# Nanobody substitutions at the interface with an ArsR family regulator

The target was an ArsR family transcriptional regulator from an unclassified Marinobacter.

Target sequence: MKKEAPAATAKRLRKYITPRHRRLIVALLIGPLPRETADRVAGASNSPHYIRDLRDKFHLNIYTERVERIDRDGHSTRPGIYHLQADSRELAELLISSALPDWPTPDDDTRG

Starting nanobody, numbered sequentially: EVQLVESGGGLVQAGGSLRLSCVASGITVSRSWLAWYRQPPGNERDWVATIYRGYIDYADSVKGRFTVSRDNAKNTLYLQMNSLEPEDTATYYCWDLKNDIWGQGTLVTVSS

All structures and effects reported here were computed by structure prediction, and none was measured.

## CDR1 and CDR2 at the target's Val26 and Ile30

Changing the binder's tyrosine 52 to glutamate produced much weaker predicted binding than the starting design. In CDR2, Tyr52 had rested against the target's Val26, Ile30 and Trp103. The variant could not be placed reliably, perhaps because this nonpolar patch offers a carboxylate no compensation for losing water.

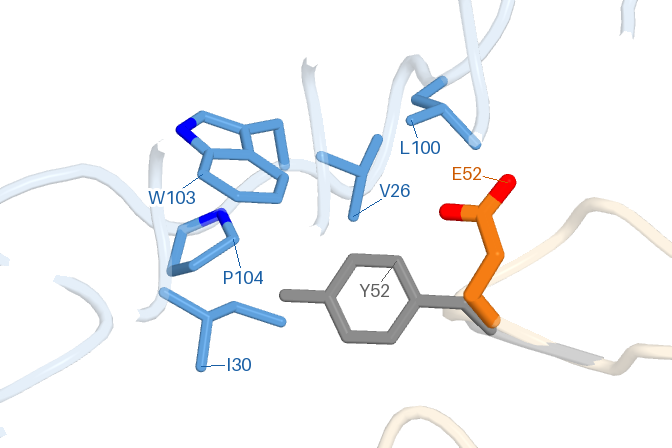
Tyrosine 52 (gray) to glutamate (orange), overlaid on the earlier pose, with target residues including Val26, Ile30 and Trp103 in blue. Only one of the repeated predictions is pictured each time, with dashes for its possible hydrogen bonds; some don't hold up in repeat predictions, and the text doesn't count them.

With tryptophan 33 changed to phenylalanine in CDR1, modelled binding was stronger than for the parent sequence, meaning the best design so far. The smaller ring kept the target's Val26 and Ile30 but lost Val41, and may have fitted these helical side chains more easily. Elsewhere, the binder's Asp57 switched its salt bridge from target Arg23 to Arg22, and its Tyr37 stopped packing against target Arg40. Phe33 was carried forward.

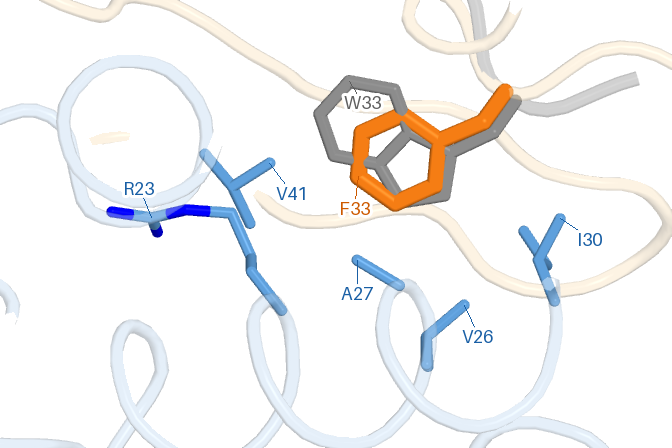
Tryptophan 33 to phenylalanine beside the target's Val26, Ile30 and Val41.

According to the prediction, the variant combining tyrosine 52 to tryptophan with aspartate 57 to methionine bound far worse than the parent sequence. No dependable pose emerged. The larger ring may have crowded the target's Val26, Ile30 and Trp103, and methionine could not form the salt bridge to target Arg22, but these effects were not separated.

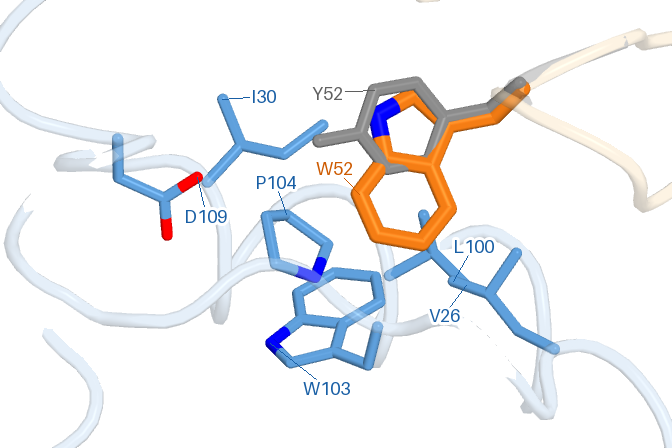
Tyrosine 52 to tryptophan, overlaid on the earlier pose near the target's Val26, Ile30 and Trp103.

Substituting phenylalanine 33 to aspartate made the nanobody bind far worse in the model, leaving its position uncertain. A short, charged side chain probably could not replace the ring's hydrophobic cover over the target's Val26 and Ile30.

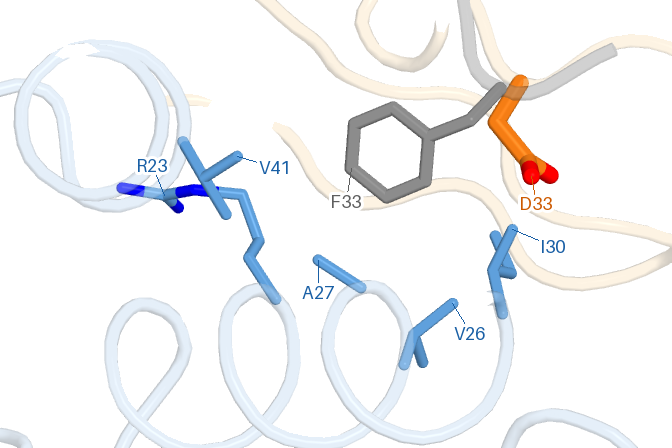
Phenylalanine 33 to aspartate, overlaid on the earlier pose near the target's Val26 and Ile30.

## CDR3 and the other loops along the target's helices

Changing leucine 97 to tyrosine in CDR3 produced weaker predicted binding. Leucine had touched the target's Ala27, whereas tyrosine hydrogen-bonded to that residue's backbone and also reached Ile30, Leu33, Thr37 and Val41. These added contacts did not explain the decline, and Leu97 stayed.

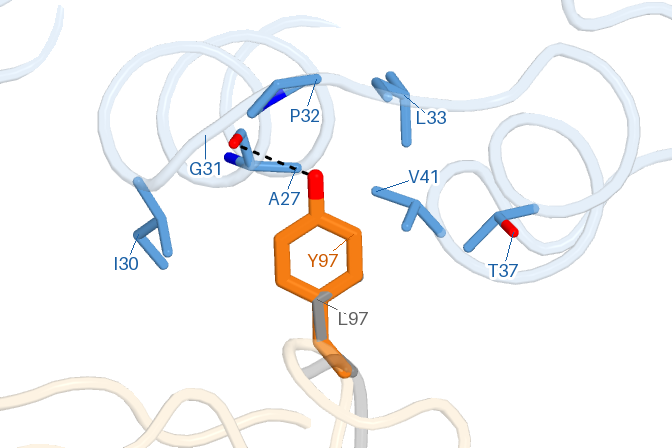
Leucine 97 to tyrosine among the target's Ala27, Ile30, Leu33, Thr37 and Val41.

With tyrosine 55 to threonine and aspartate 100 to glutamate both in place, computed binding was stronger than for the parent sequence. In CDR2, Tyr55 had lain against the target's Arg22, Val26, Ala99 and Leu100, while threonine instead hydrogen-bonded to the Ala99 backbone. In CDR3, the longer Glu100 kept the salt bridge to target Arg40 and added packing and a hydrogen bond with Thr37.

The pose also shifted. The binder's Phe33 and Tyr52 left target Ile30, Phe33 gained Arg23 and Val41, and the binder's Tyr37 again packed against Arg40. Neither substitution could be credited alone, and both were carried forward.

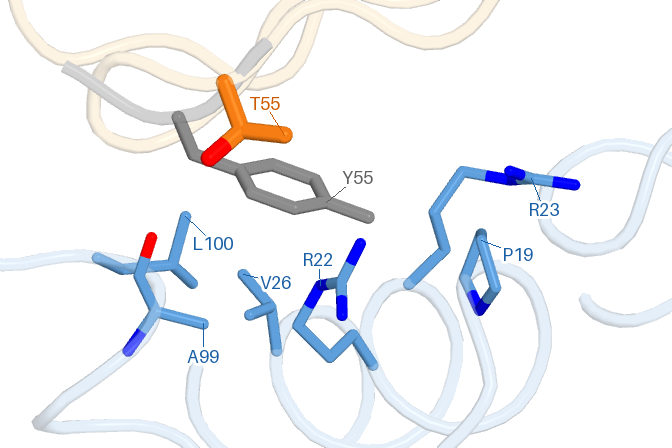
Tyrosine 55 to threonine near the target's Arg22, Val26, Ala99 and Leu100.

The variant pairing phenylalanine 33 to leucine with glutamate 100 to aspartate was predicted to bind worse than the parent sequence. Where the ring had packed against the target's Arg23, Val26 and Val41, leucine only grazed Arg23, Val26 and Ile30. Aspartate kept the salt bridge to target Arg40 but lost Thr37. Either loss of reach could have been responsible.

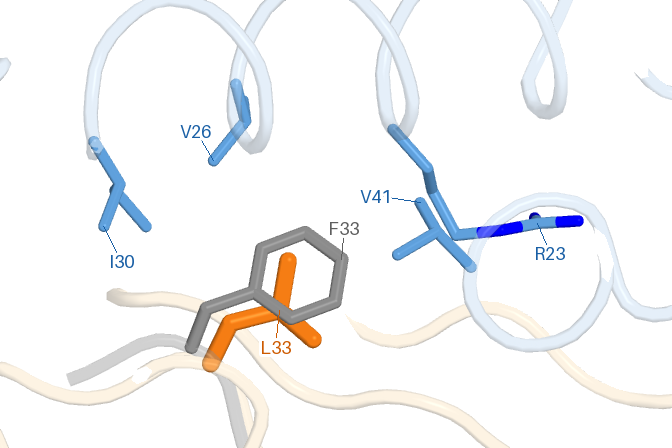
Phenylalanine 33 to leucine beside the target's Arg23, Val26, Ile30 and Val41.

## The target's C-terminal loop and the neighbouring helices

Substituting serine 30 to phenylalanine in CDR1 made little difference to modelled binding. Serine had made no lasting contact, whereas the ring met Pro104 in the target's C-terminal loop, and the binder's Phe33 regained target Ile30. The new contact may have been too peripheral to matter, and Ser30 was kept.

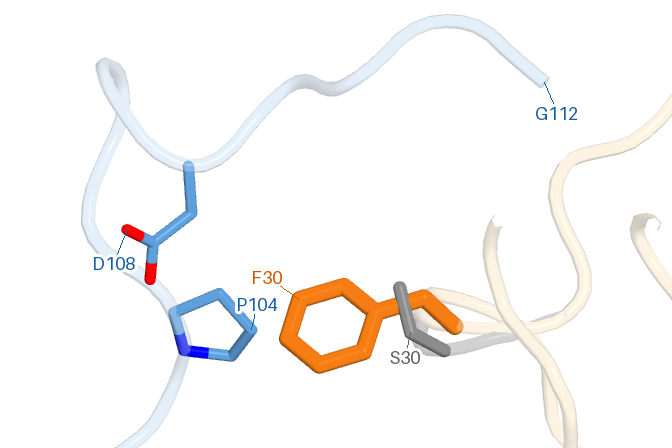
Serine 30 to phenylalanine near the target's Pro104.

Changing tyrosine 52 to serine left predicted binding essentially unaltered. In the shifted pose, Tyr52 had packed against the target's Arg22, Arg23, Val26 and Leu100. Serine only brushed Arg22 and Val26, while the binder's Phe33 picked up target Ile30. The tyrosine ring thus appeared dispensable in this background, although it was retained.

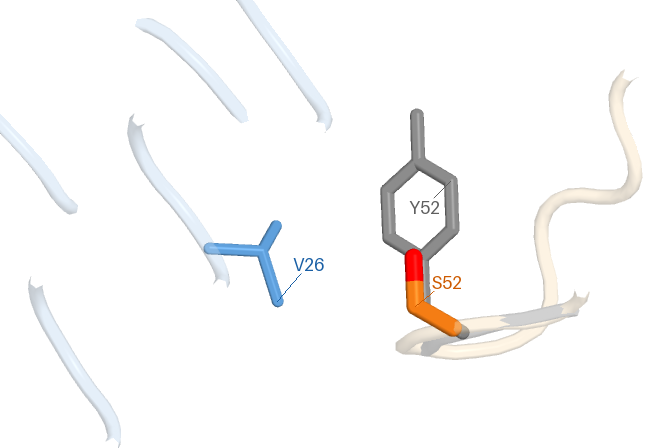
Tyrosine 52 to serine beside the target's Val26, with the earlier binder overlaid on the new pose.

With leucine 97 changed to valine, modelled binding was much weaker than for the parent sequence. Leucine by now touched both Ala27 and Val41 of the target, and the shorter valine reached only Val41. The binder's Phe33 gained target Ala27 and Ile30, evidently without compensating. Since the larger tyrosine had also fared worse, this site seemed to need leucine's particular length and shape.

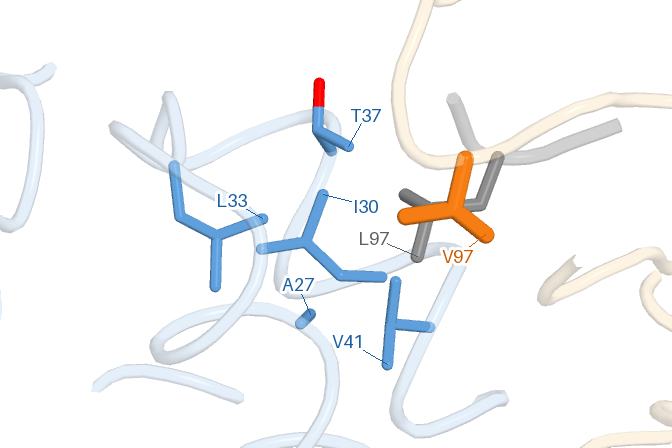
Leucine 97 to valine near the target's Ala27 and Val41.

According to the prediction, the tyrosine 52 to alanine variant bound about as well as the parent sequence, and it was not adopted. Of the ring's target partners, only Val26 remained, in faint contact. The pose moved, bringing the binder's Phe33 onto Ile30 and Thr55 onto Arg22, and taking its Arg53 off Leu100 and Trp103. As with serine, this suggested that the earlier glutamate result reflected added charge more than the missing ring, although the backgrounds differed.

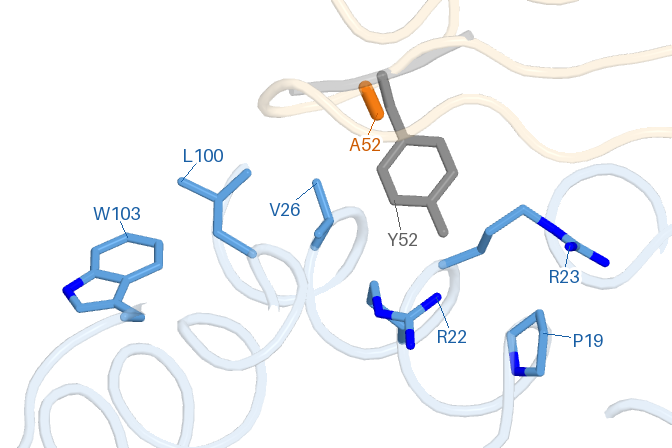
Tyrosine 52 to alanine near the target's Arg22, Arg23, Val26 and Leu100.

Substituting arginine 53 to threonine together with threonine 55 to glutamate made no clear difference to computed binding. Thr53 packed against the target's Leu100 and Trp103 as arginine had, suggesting that this CDR2 contact needed no positive charge. Glu55 lost the hydrogen bond to the target's Ala99 backbone and only skimmed Arg22. Opposing effects could not be excluded, and neither substitution was kept.

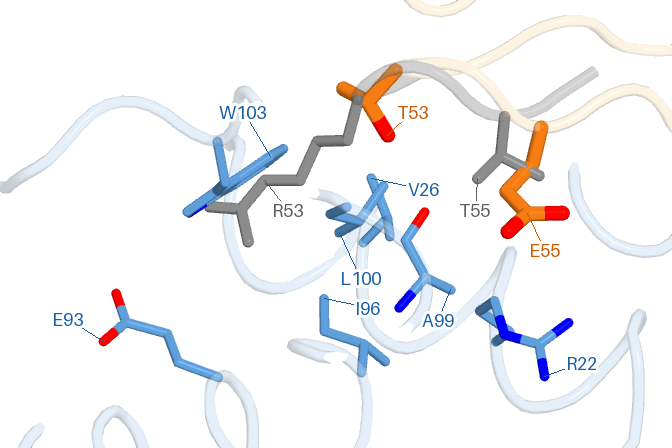
Arginine 53 to threonine and threonine 55 to glutamate near the target's Arg22, Ala99, Leu100 and Trp103.

## Polar and nonpolar patches facing the three loops

Changing glutamate 100 to isoleucine produced much weaker predicted binding, with no trustworthy pose. Isoleucine could supply neither the hydrogen bond to the target's Thr37 nor the salt bridge to Arg40, so this site probably required a polar, preferably acidic, partner.

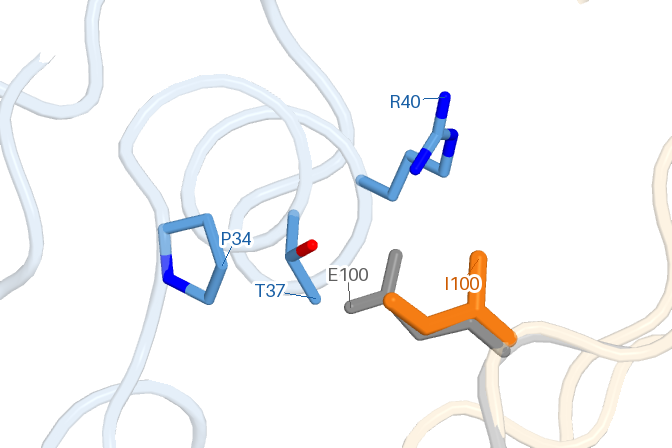
Glutamate 100 to isoleucine, overlaid on the earlier pose near the target's Thr37 and Arg40.

With phenylalanine 33 changed to tyrosine, modelled binding was about the same as for the parent sequence. The ring kept the target's Val26 and Val41 and exchanged Arg23 for Ile30. The binder's Tyr52 made the same exchange, while its Arg53 lost target Trp103 and its Leu97 lost Val41. A single aromatic ring seemed to serve with or without a hydroxyl, and Phe33 remained.

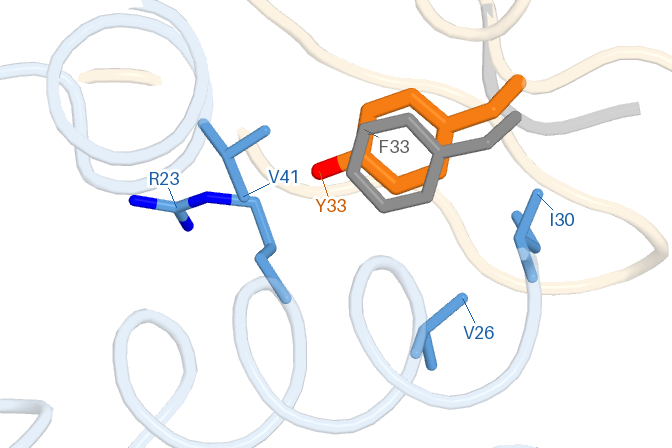
Phenylalanine 33 to tyrosine beside the target's Arg23, Val26, Ile30 and Val41.

The leucine 97 to lysine variant was predicted to bind far worse than the parent sequence, and its placement was unreliable. Lysine would bring a charge between the target's nonpolar Ala27 and Val41, and it lacks the branched shape that seemed to suit this site.

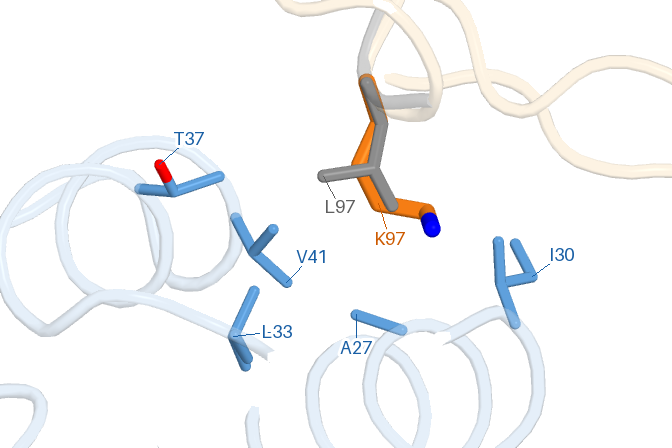
Leucine 97 to lysine, overlaid on the earlier pose near the target's Ala27 and Val41.

Substituting arginine 53 to phenylalanine made the nanobody bind better in the model. Phe53 kept the target's Leu100 and Trp103, added Val26, Ile30, Asp102 and Pro104, and formed a backbone-to-backbone hydrogen bond with Asp102. The ring plausibly filled a hydrophobic space between helix and loop that neither arginine nor threonine had spanned. The binder's Arg31 also gained contact with target Thr110, and its framework Arg70 formed a salt bridge with Asp102. Phe53 was retained.

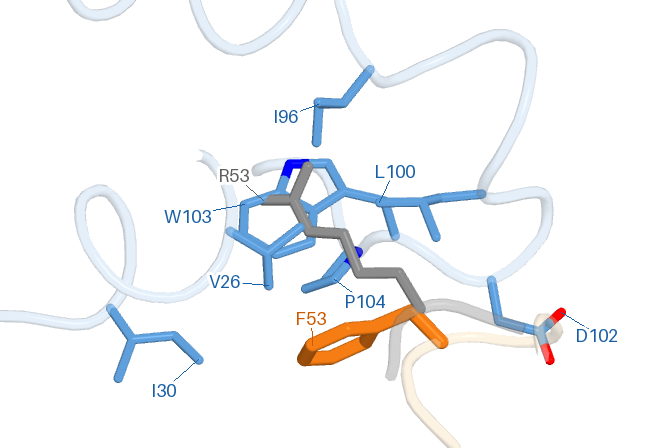
Arginine 53 to phenylalanine among the target's Val26, Ile30, Leu100, Asp102, Trp103 and Pro104.

## The interface as a whole

The best design carried Phe33, Phe53, Thr55 and Glu100. It was predicted to bind far better than the starting nanobody, with a confidently modelled interface.

Final sequence: EVQLVESGGGLVQAGGSLRLSCVASGITVSRSFLAWYRQPPGNERDWVATIYFGTIDYADSVKGRFTVSRDNAKNTLYLQMNSLEPEDTATYYCWDLKNEIWGQGTLVTVSS

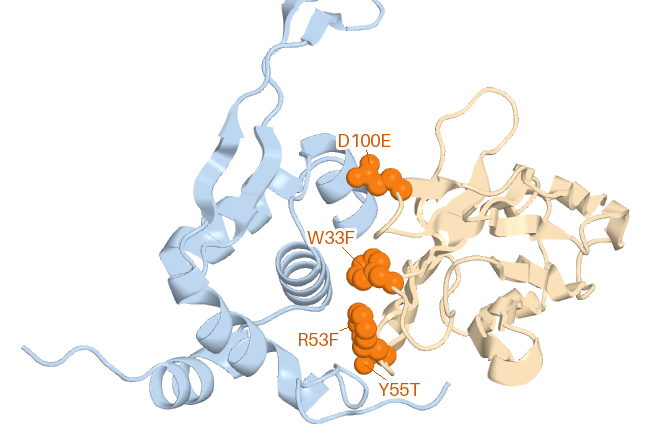
The final complex, with the target pale blue, the binder pale orange and the side chains that differ from the start as orange spheres.

The predictions favored hydrophobic side chains of well-matched shape over the target's Val26, Ala27, Ile30 and Val41. In the binder, this meant phenylalanine or tyrosine at 33, leucine at 97, and phenylalanine at 53 to join the helical surface to the target's Leu100, Trp103 and Pro104.

Around that core, they favored an acidic residue at binder position 100, near the target's Thr37 and Arg40, although in the final model Glu100 contacted only Thr37. Glutamate was gained together with Thr55, which hydrogen-bonded to the target's Ala99 backbone. The binder's Asp57 paired with target Arg22 and Arg23, and its Tyr37, Trp47, Thr50, Trp95 and Trp102 added packing, but none of these was tested alone.

Small residues were tolerated at binder position 52, and added bulk at 30 brought no gain. The predictions argued against aspartate at 33, glutamate at 52, a hydrophobic replacement at 100, and a shorter, bulkier or charged residue at 97, even one that touched more of the target.